Our starting design is a minibinder of 94 residues that sits along a strand of its target, the KH type-2 domain of small ribosomal subunit protein uS3 from Solibacter usitatus.

Here is the target: LKAALRERLKSAGVSSIEVDRPGNKLRVTIRTSRPGIIIGRKGAEIEKLKQDMAKKTKREVFIDIQEVH

And here is the starting binder: SSEKFRKAYEEAAEFVEELKKETEAEISISLRKDSSGEEYISVEIRKDDIRLRMEIYESGELHLEIIMRNADLEEFLELVDKLLEIHEVVEENQ

Predicted starting complex, target first:
């Protein structure tokens, strides 16, 4: 399907096609009593985790951190 | 397809049995259906004050829920790594 669509659109001047794929997202909810440890200084720890998850899952990552008792 | 998804579940379940030999964490995996009838693979990992739940949908959507209290950050990260290894097995078999 993608190859056939790409062929037709090249005649209209389109050089590439990206098809939206279901499941391109990873939604993460973290419930913790110590959110500062997970976030880290200036957000460094949470950014490392987000990048590692994105690399390993090949998904766009959205993280929600909720403080609990 | 449904058939490929269920085979991916079976491969992940075998991988989980091997992981259990390497860790004291409690790991469970099951094939379930949501309220709309869509199948998903549910993985839970529990150790001390850390609980992770991952849901891998046949559509490819991925959800991760983490509950932790006074837990060690290094141990948390190790359990997340194990969870992501299980996800990789599912993806490799779809």
């Amino acid at each position: 399907l993608k190859a056939a669509l790409r062929e037709r659109l090249k005649s209209a001047g389109v050089s590439s096609i990206e098809v939206d794929r279901p499941g391109n997202k990873l939604r993460v909810t973290i419930r913790t009593s110590r959110p500062g440890i997970i976030i880290g200084r200036k957000g460094a720890e949470i950014e490392k985790l987000k990048q590692d998850m994105a690399k390993k899952t090949k998904r766009e990552v959205f993280i929600d951190i909720q403080e609990v008792h | 397809s449904s058939e490929k998804f269920r085979k991916a579940y079976e491969e992940a379940a075998e991988f989980v049995e091997e992981l259990k030999k390497e860790t004291e964490a409690e790991i469970s995996i099951s094939l379930r259906k949501d309220s709309s009838g869509e199948e998903y693979i549910s993985v839970e990992i529990r150790k001390d004050d850390i609980r992770l739940r991952m849901e891998i949908y046949e559509s490819g959507e991925l959800h991760l829920e983490i509950i932790m209290r006074n837990a060690d950050l290094e141990e948390f990260l190790e359990l997340v790594d194990k969870l992501l290894e299980i996800h990789e097995v599912v993806e490799e078999n779809q």

The binder's fourth strand pairs with the target's strand through backbone hydrogen bonds from Leu62, Leu64, Ile66 and Met68, whose side chains rest on a largely hydrophobic surface. Alongside, the binder's second helix lies against the target's helices and forms salt bridges to target Lys56 and Arg59. Every structure and outcome we discuss is computed, and none is confirmed by experiment.

## Step 1: Leu84Ala

We begin with Leu84Ala, and predicted binding is much weaker. From the second helix, leucine leans on target Met53 and Lys56, whereas the alanine variant cannot be placed reliably on the target. A methyl group is probably too short to fill that space.

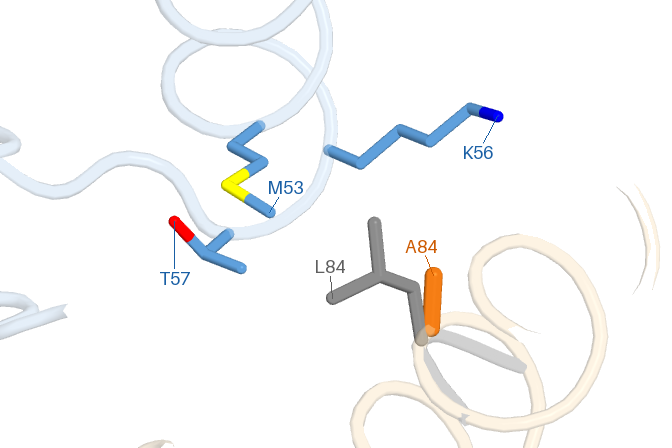
Leu84Ala beside target Met53, Lys56 and Thr57, with the old side chain gray, the new one orange and target residues blue. Throughout, dashed lines are the polar contacts of just the one model drawn; the description keeps to bonds found in a majority of the models.

## Step 2: Leu62Trp

On the pairing strand, Leu62Trp weakens predicted binding. Leucine nestles against target Leu26, Thr57 and Arg59, but with tryptophan no convincing complex emerges. The large ring may crowd this spot.

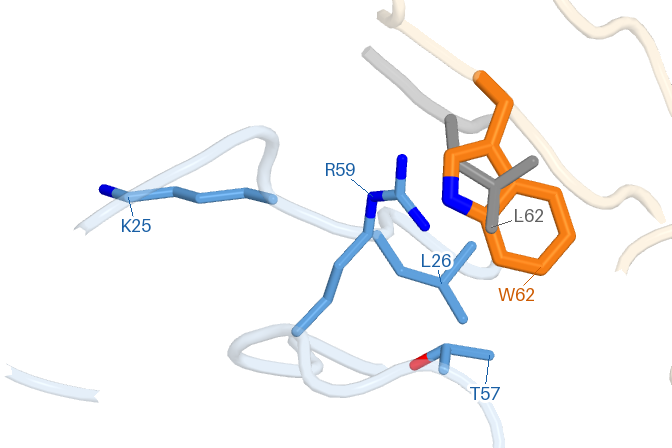
Leu62Trp among target Lys25, Leu26, Thr57 and Arg59.

## Step 3: Met68Asn

Met68Asn makes predicted binding far weaker. At the strand's end, methionine touches target Thr32 and Ile38. Asparagine leaves the binder's placement uncertain, plausibly because a short polar amide cannot supply that hydrophobic contact.

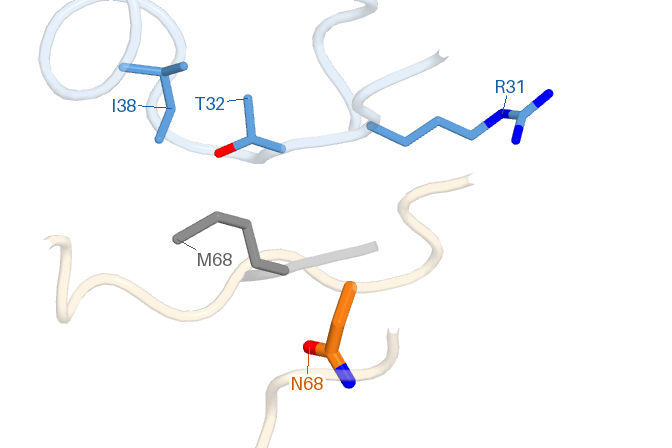
Met68Asn near target Arg31, Thr32 and Ile38.

## Step 4: Glu91Asn

With Glu91Asn, predicted binding is weaker. This helix glutamate forms a salt bridge with target Arg59, and the neutral variant has no dependable docked arrangement. That suggests the charge pairing matters.

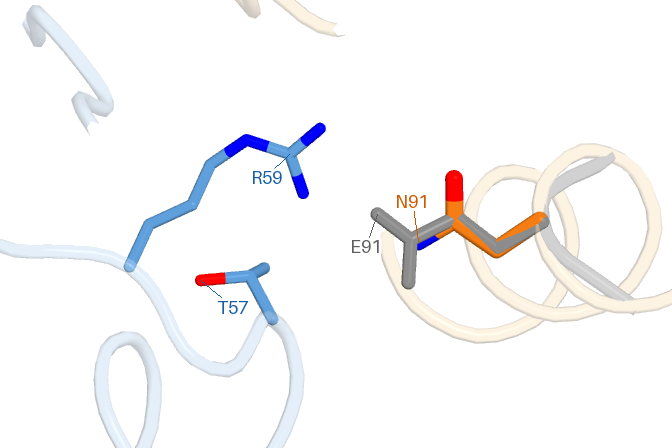
Glu91Asn with target Thr57 and Arg59.

## Step 5: Leu73Trp

Leu73Trp leaves predicted binding about the same. Early in the second helix, leucine contacts target Ile37, while tryptophan meets Ile38 instead. Binder Asp81 also loses a close approach to the similarly charged target Asp52. One hydrophobic contact seems to substitute for another, and we keep leucine.

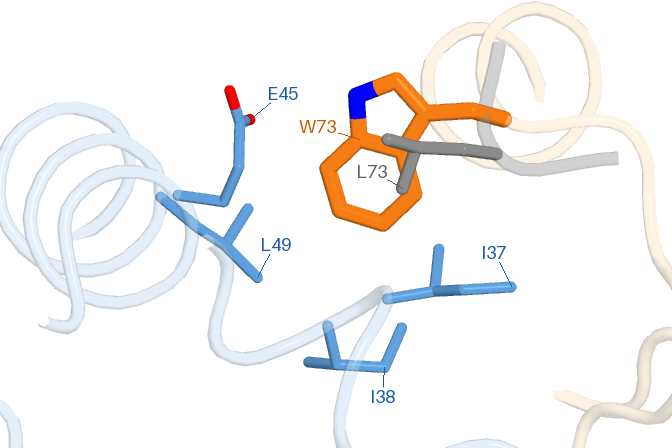
Leu73Trp alongside target Ile37, Ile38, Glu45 and Leu49.

## Step 6: Arg69Ala

After Arg69Ala, predicted binding is essentially unchanged. The binder's loop arginine hydrogen-bonds to the backbone of target His69, while alanine only grazes target Ser33. That bond appears dispensable, but with no gain, arginine stays.

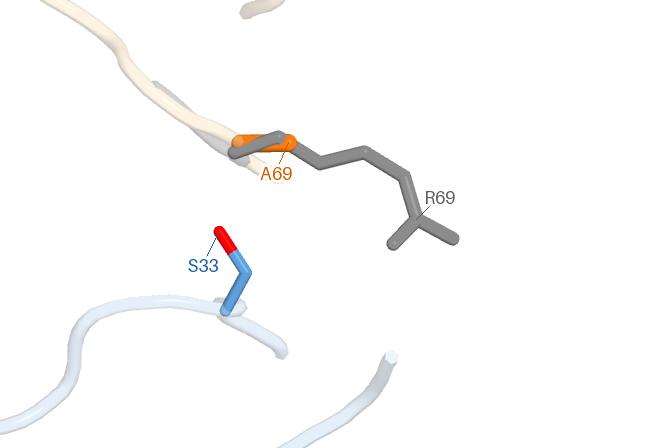
Arg69Ala next to target Ser33.

## Step 7: Gly60Leu

Gly60Leu gives weaker predicted binding. Glycine opens the pairing strand, its backbone hydrogen-bonded to target Arg59. With leucine there is no trustworthy placement, perhaps because the site needs glycine's small size or backbone freedom.

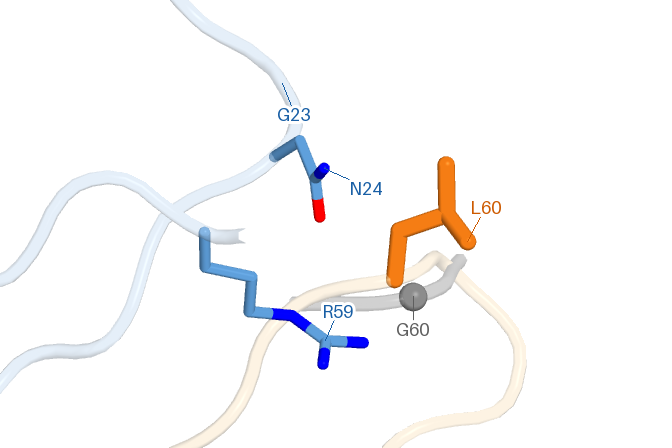
Gly60Leu near target Gly23, Asn24 and Arg59.

## Step 8: Leu62Ile

With Leu62Ile, predicted binding is much stronger, and this becomes the working design. Isoleucine keeps leucine's contacts with target Leu26 and Arg59, gives up Thr57, and extends the backbone pairing from Arg27 to Lys25. Binder Glu61 now touches target Lys25 too, while binder His87 loses its hydrogen bond to target Arg59. Beta-branched side chains favor strand geometry, which may explain the longer pairing.

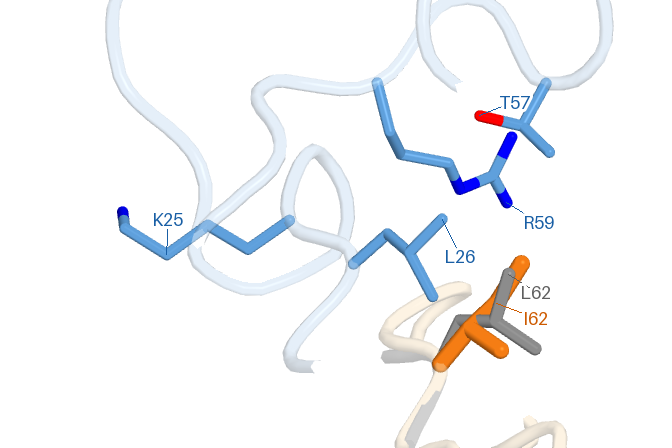
Leu62Ile among target Lys25, Leu26, Thr57 and Arg59.

## Step 9: Arg69Pro

Arg69Pro sharply weakens predicted binding. In the working design, arginine merely brushes target Ser33, yet proline leaves the complex unresolved. Since alanine is tolerated in the starting design, the likely trouble is proline's backbone, which is constrained and cannot donate a hydrogen bond.

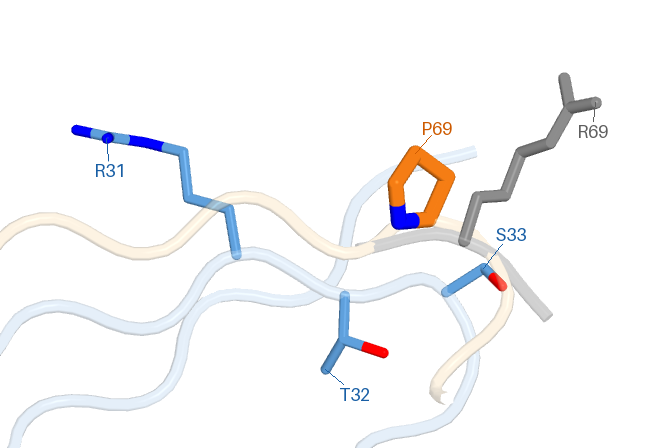
Arg69Pro beside target Arg31, Thr32 and Ser33.

## Step 10: Ile62Met

Next is Ile62Met, and predicted binding is far weaker. Isoleucine pairs with target Lys25 and Arg27 and rests against Leu26 and Arg59; methionine yields no reliable fit. Methionine is hydrophobic too, but flexible and unbranched, so shape seems to count.

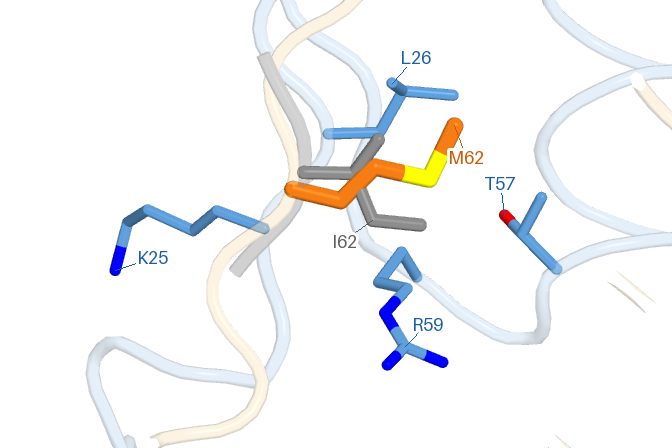
Ile62Met with target Lys25, Leu26, Thr57 and Arg59.

## Step 11: Ile66Ser

Ile66Ser brings much weaker predicted binding. This strand isoleucine makes backbone hydrogen bonds with target Thr29 and Arg31 and covers Ile30. With serine the docking is uncertain, presumably because a small polar group covers that hydrophobic residue poorly.

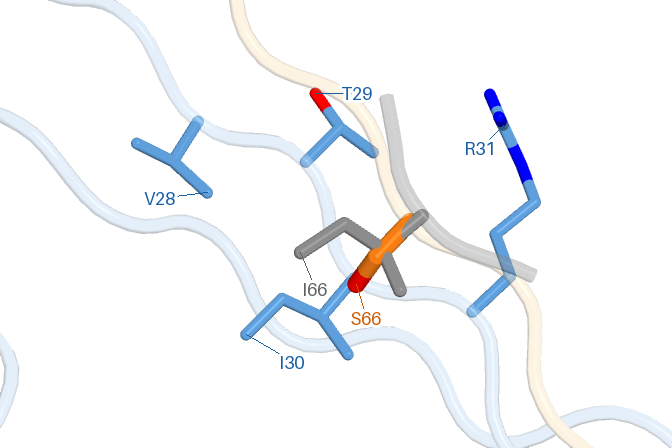
Ile66Ser opposite target Val28, Thr29, Ile30 and Arg31.

## Step 12: Phe76Leu

Phe76Leu strengthens predicted binding, so we carry it forward. From the helix, phenylalanine contacts target Ile38 and Leu49, whereas leucine hardly reaches Ile38. Meanwhile binder Ile62 gains contact with target Thr57. A smaller side chain might let the binder settle differently, but the local contacts do not explain the gain.

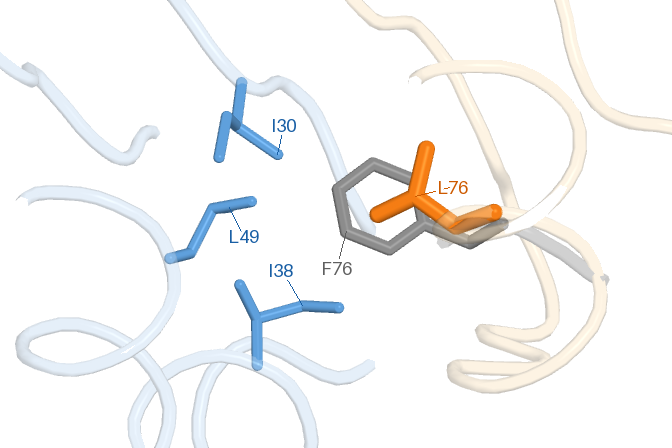
Phe76Leu near target Ile30, Ile38 and Leu49.

## Step 13: Ile66Pro

For Ile66Pro, predicted binding is much weaker. Isoleucine's pairing with target Thr29 and Arg31 gives way to an ill-defined complex. Proline lacks the amide hydrogen that strand pairing uses, and probably also covers target Ile30 less well.

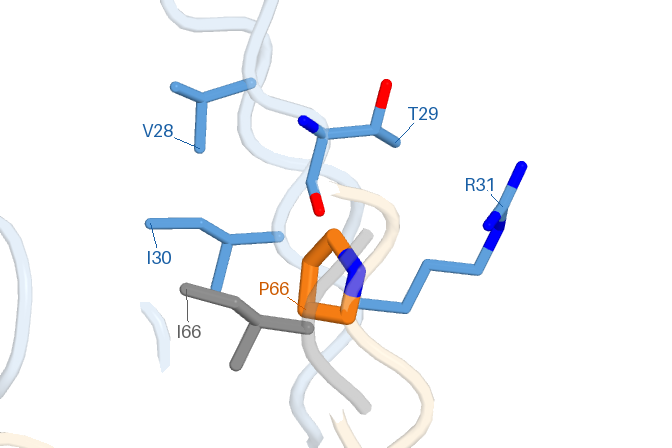
Ile66Pro across from target Val28, Thr29, Ile30 and Arg31.

## Step 14: Glu61Asp

Glu61Asp makes predicted binding stronger and joins the working design. Glutamate touches target Gly23 and Lys25 and forms a salt bridge with Arg27. Aspartate gives up that bridge and hydrogen-bonds to the backbone of target Gly23, Asn24 and Lys25, while binder Ile62 loses touch with target Thr57. The shorter side chain apparently holds the same charge at a better distance for this target loop.

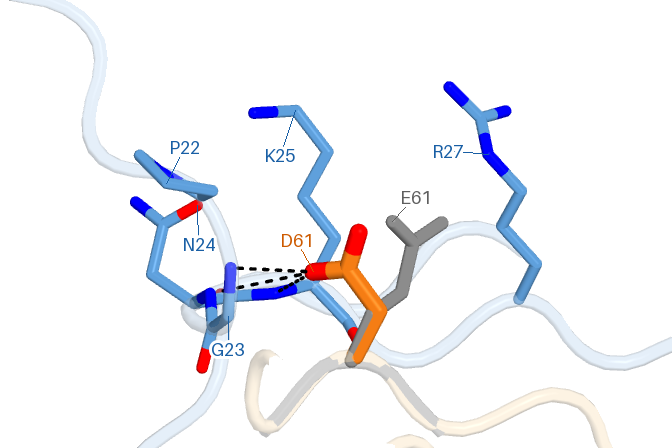
Glu61Asp beside target Pro22, Gly23, Asn24, Lys25 and Arg27.

## Step 15: Ile66Ala

Ile66Ala greatly weakens predicted binding. Alanine retains the backbone bonds to target Thr29 and Arg31 and still touches Ile30, and binder Ile62 regains target Thr57. The contacts alone therefore do not explain the drop, though alanine likely buries much less hydrophobic surface.

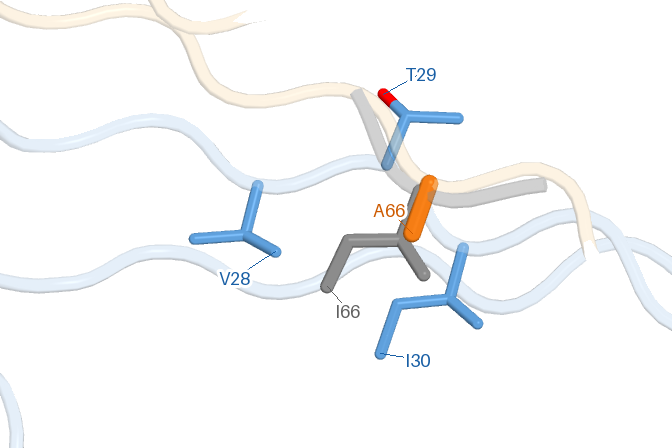
Ile66Ala facing target Val28, Thr29 and Ile30.

## Step 16: Ser59Gln

With Ser59Gln, predicted binding holds about level. The binder's loop serine only skims target Pro22 and Gly23. Glutamine adds a hydrogen bond to that glycine's backbone, and binder Ile62 picks up target Thr57. Fixing a flexible side chain in place may offset the benefit, and serine stays.

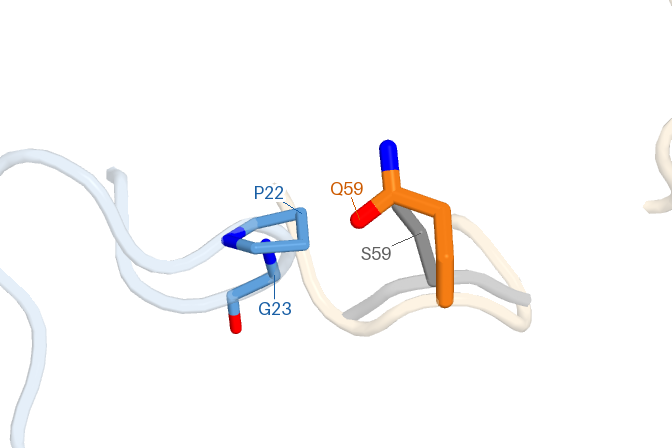
Ser59Gln next to target Pro22 and Gly23.

## Step 17: Ile62Gln

Ile62Gln leaves predicted binding far weaker. Glutamine preserves the pairing with target Lys25 and Arg27 and the contact with Arg59, but no longer touches Leu26. Binder Asp61 also loses its bond to target Lys25, although binder Leu84 gains contact with target Met53. A polar amide seems a poor partner for the target's leucine.

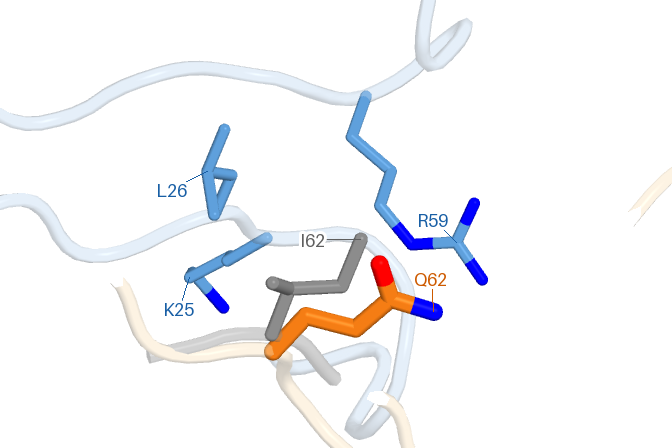
Ile62Gln with target Lys25, Leu26 and Arg59.

## The final design

The best design in the series carries Glu61Asp/Leu62Ile/Phe76Leu. Its predicted binding is much stronger than the starting design's, and its interface is modelled with confidence.

Here is its sequence: SSEKFRKAYEEAAEFVEELKKETEAEISISLRKDSSGEEYISVEIRKDDIRLRMEIYESGDIHLEIIMRNADLEELLELVDKLLEIHEVVEENQ

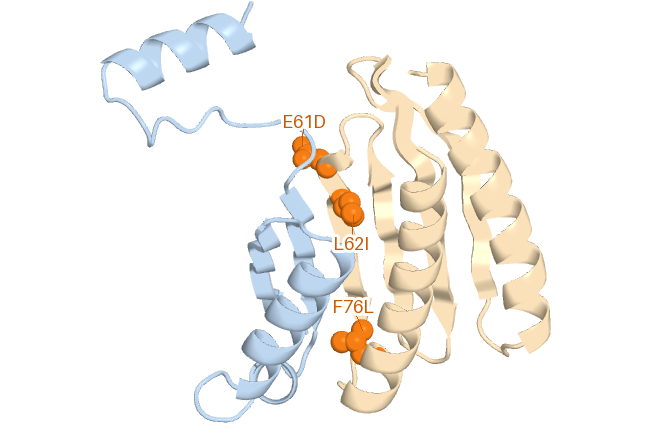
The whole final complex, with the target pale blue, the binder pale orange and the Glu61Asp/Leu62Ile/Phe76Leu side chains as orange spheres.

So what does this target want from a binder? The predictions favor a strand paired with the target backbone from Lys25 to Arg31, with isoleucine at binder positions 62 and 66 covering target Leu26 and Ile30. They prefer glycine at binder position 60, a short acidic side chain at 61 and hydrophobic methionine at 68. Binder Leu64 and Glu65 also contact the target, though no replacement tests them.

On the binder's helix, the predictions favor leucine at 76 and 84, and a negative charge at 91 facing target Arg59. There is some latitude at binder positions 59, 69 and 73. The changes to avoid, by these predictions, are proline at 66 or 69, small side chains at 66 or 84, polar ones at 62, 66 or 68, and a bulky ring or unbranched chain at 62.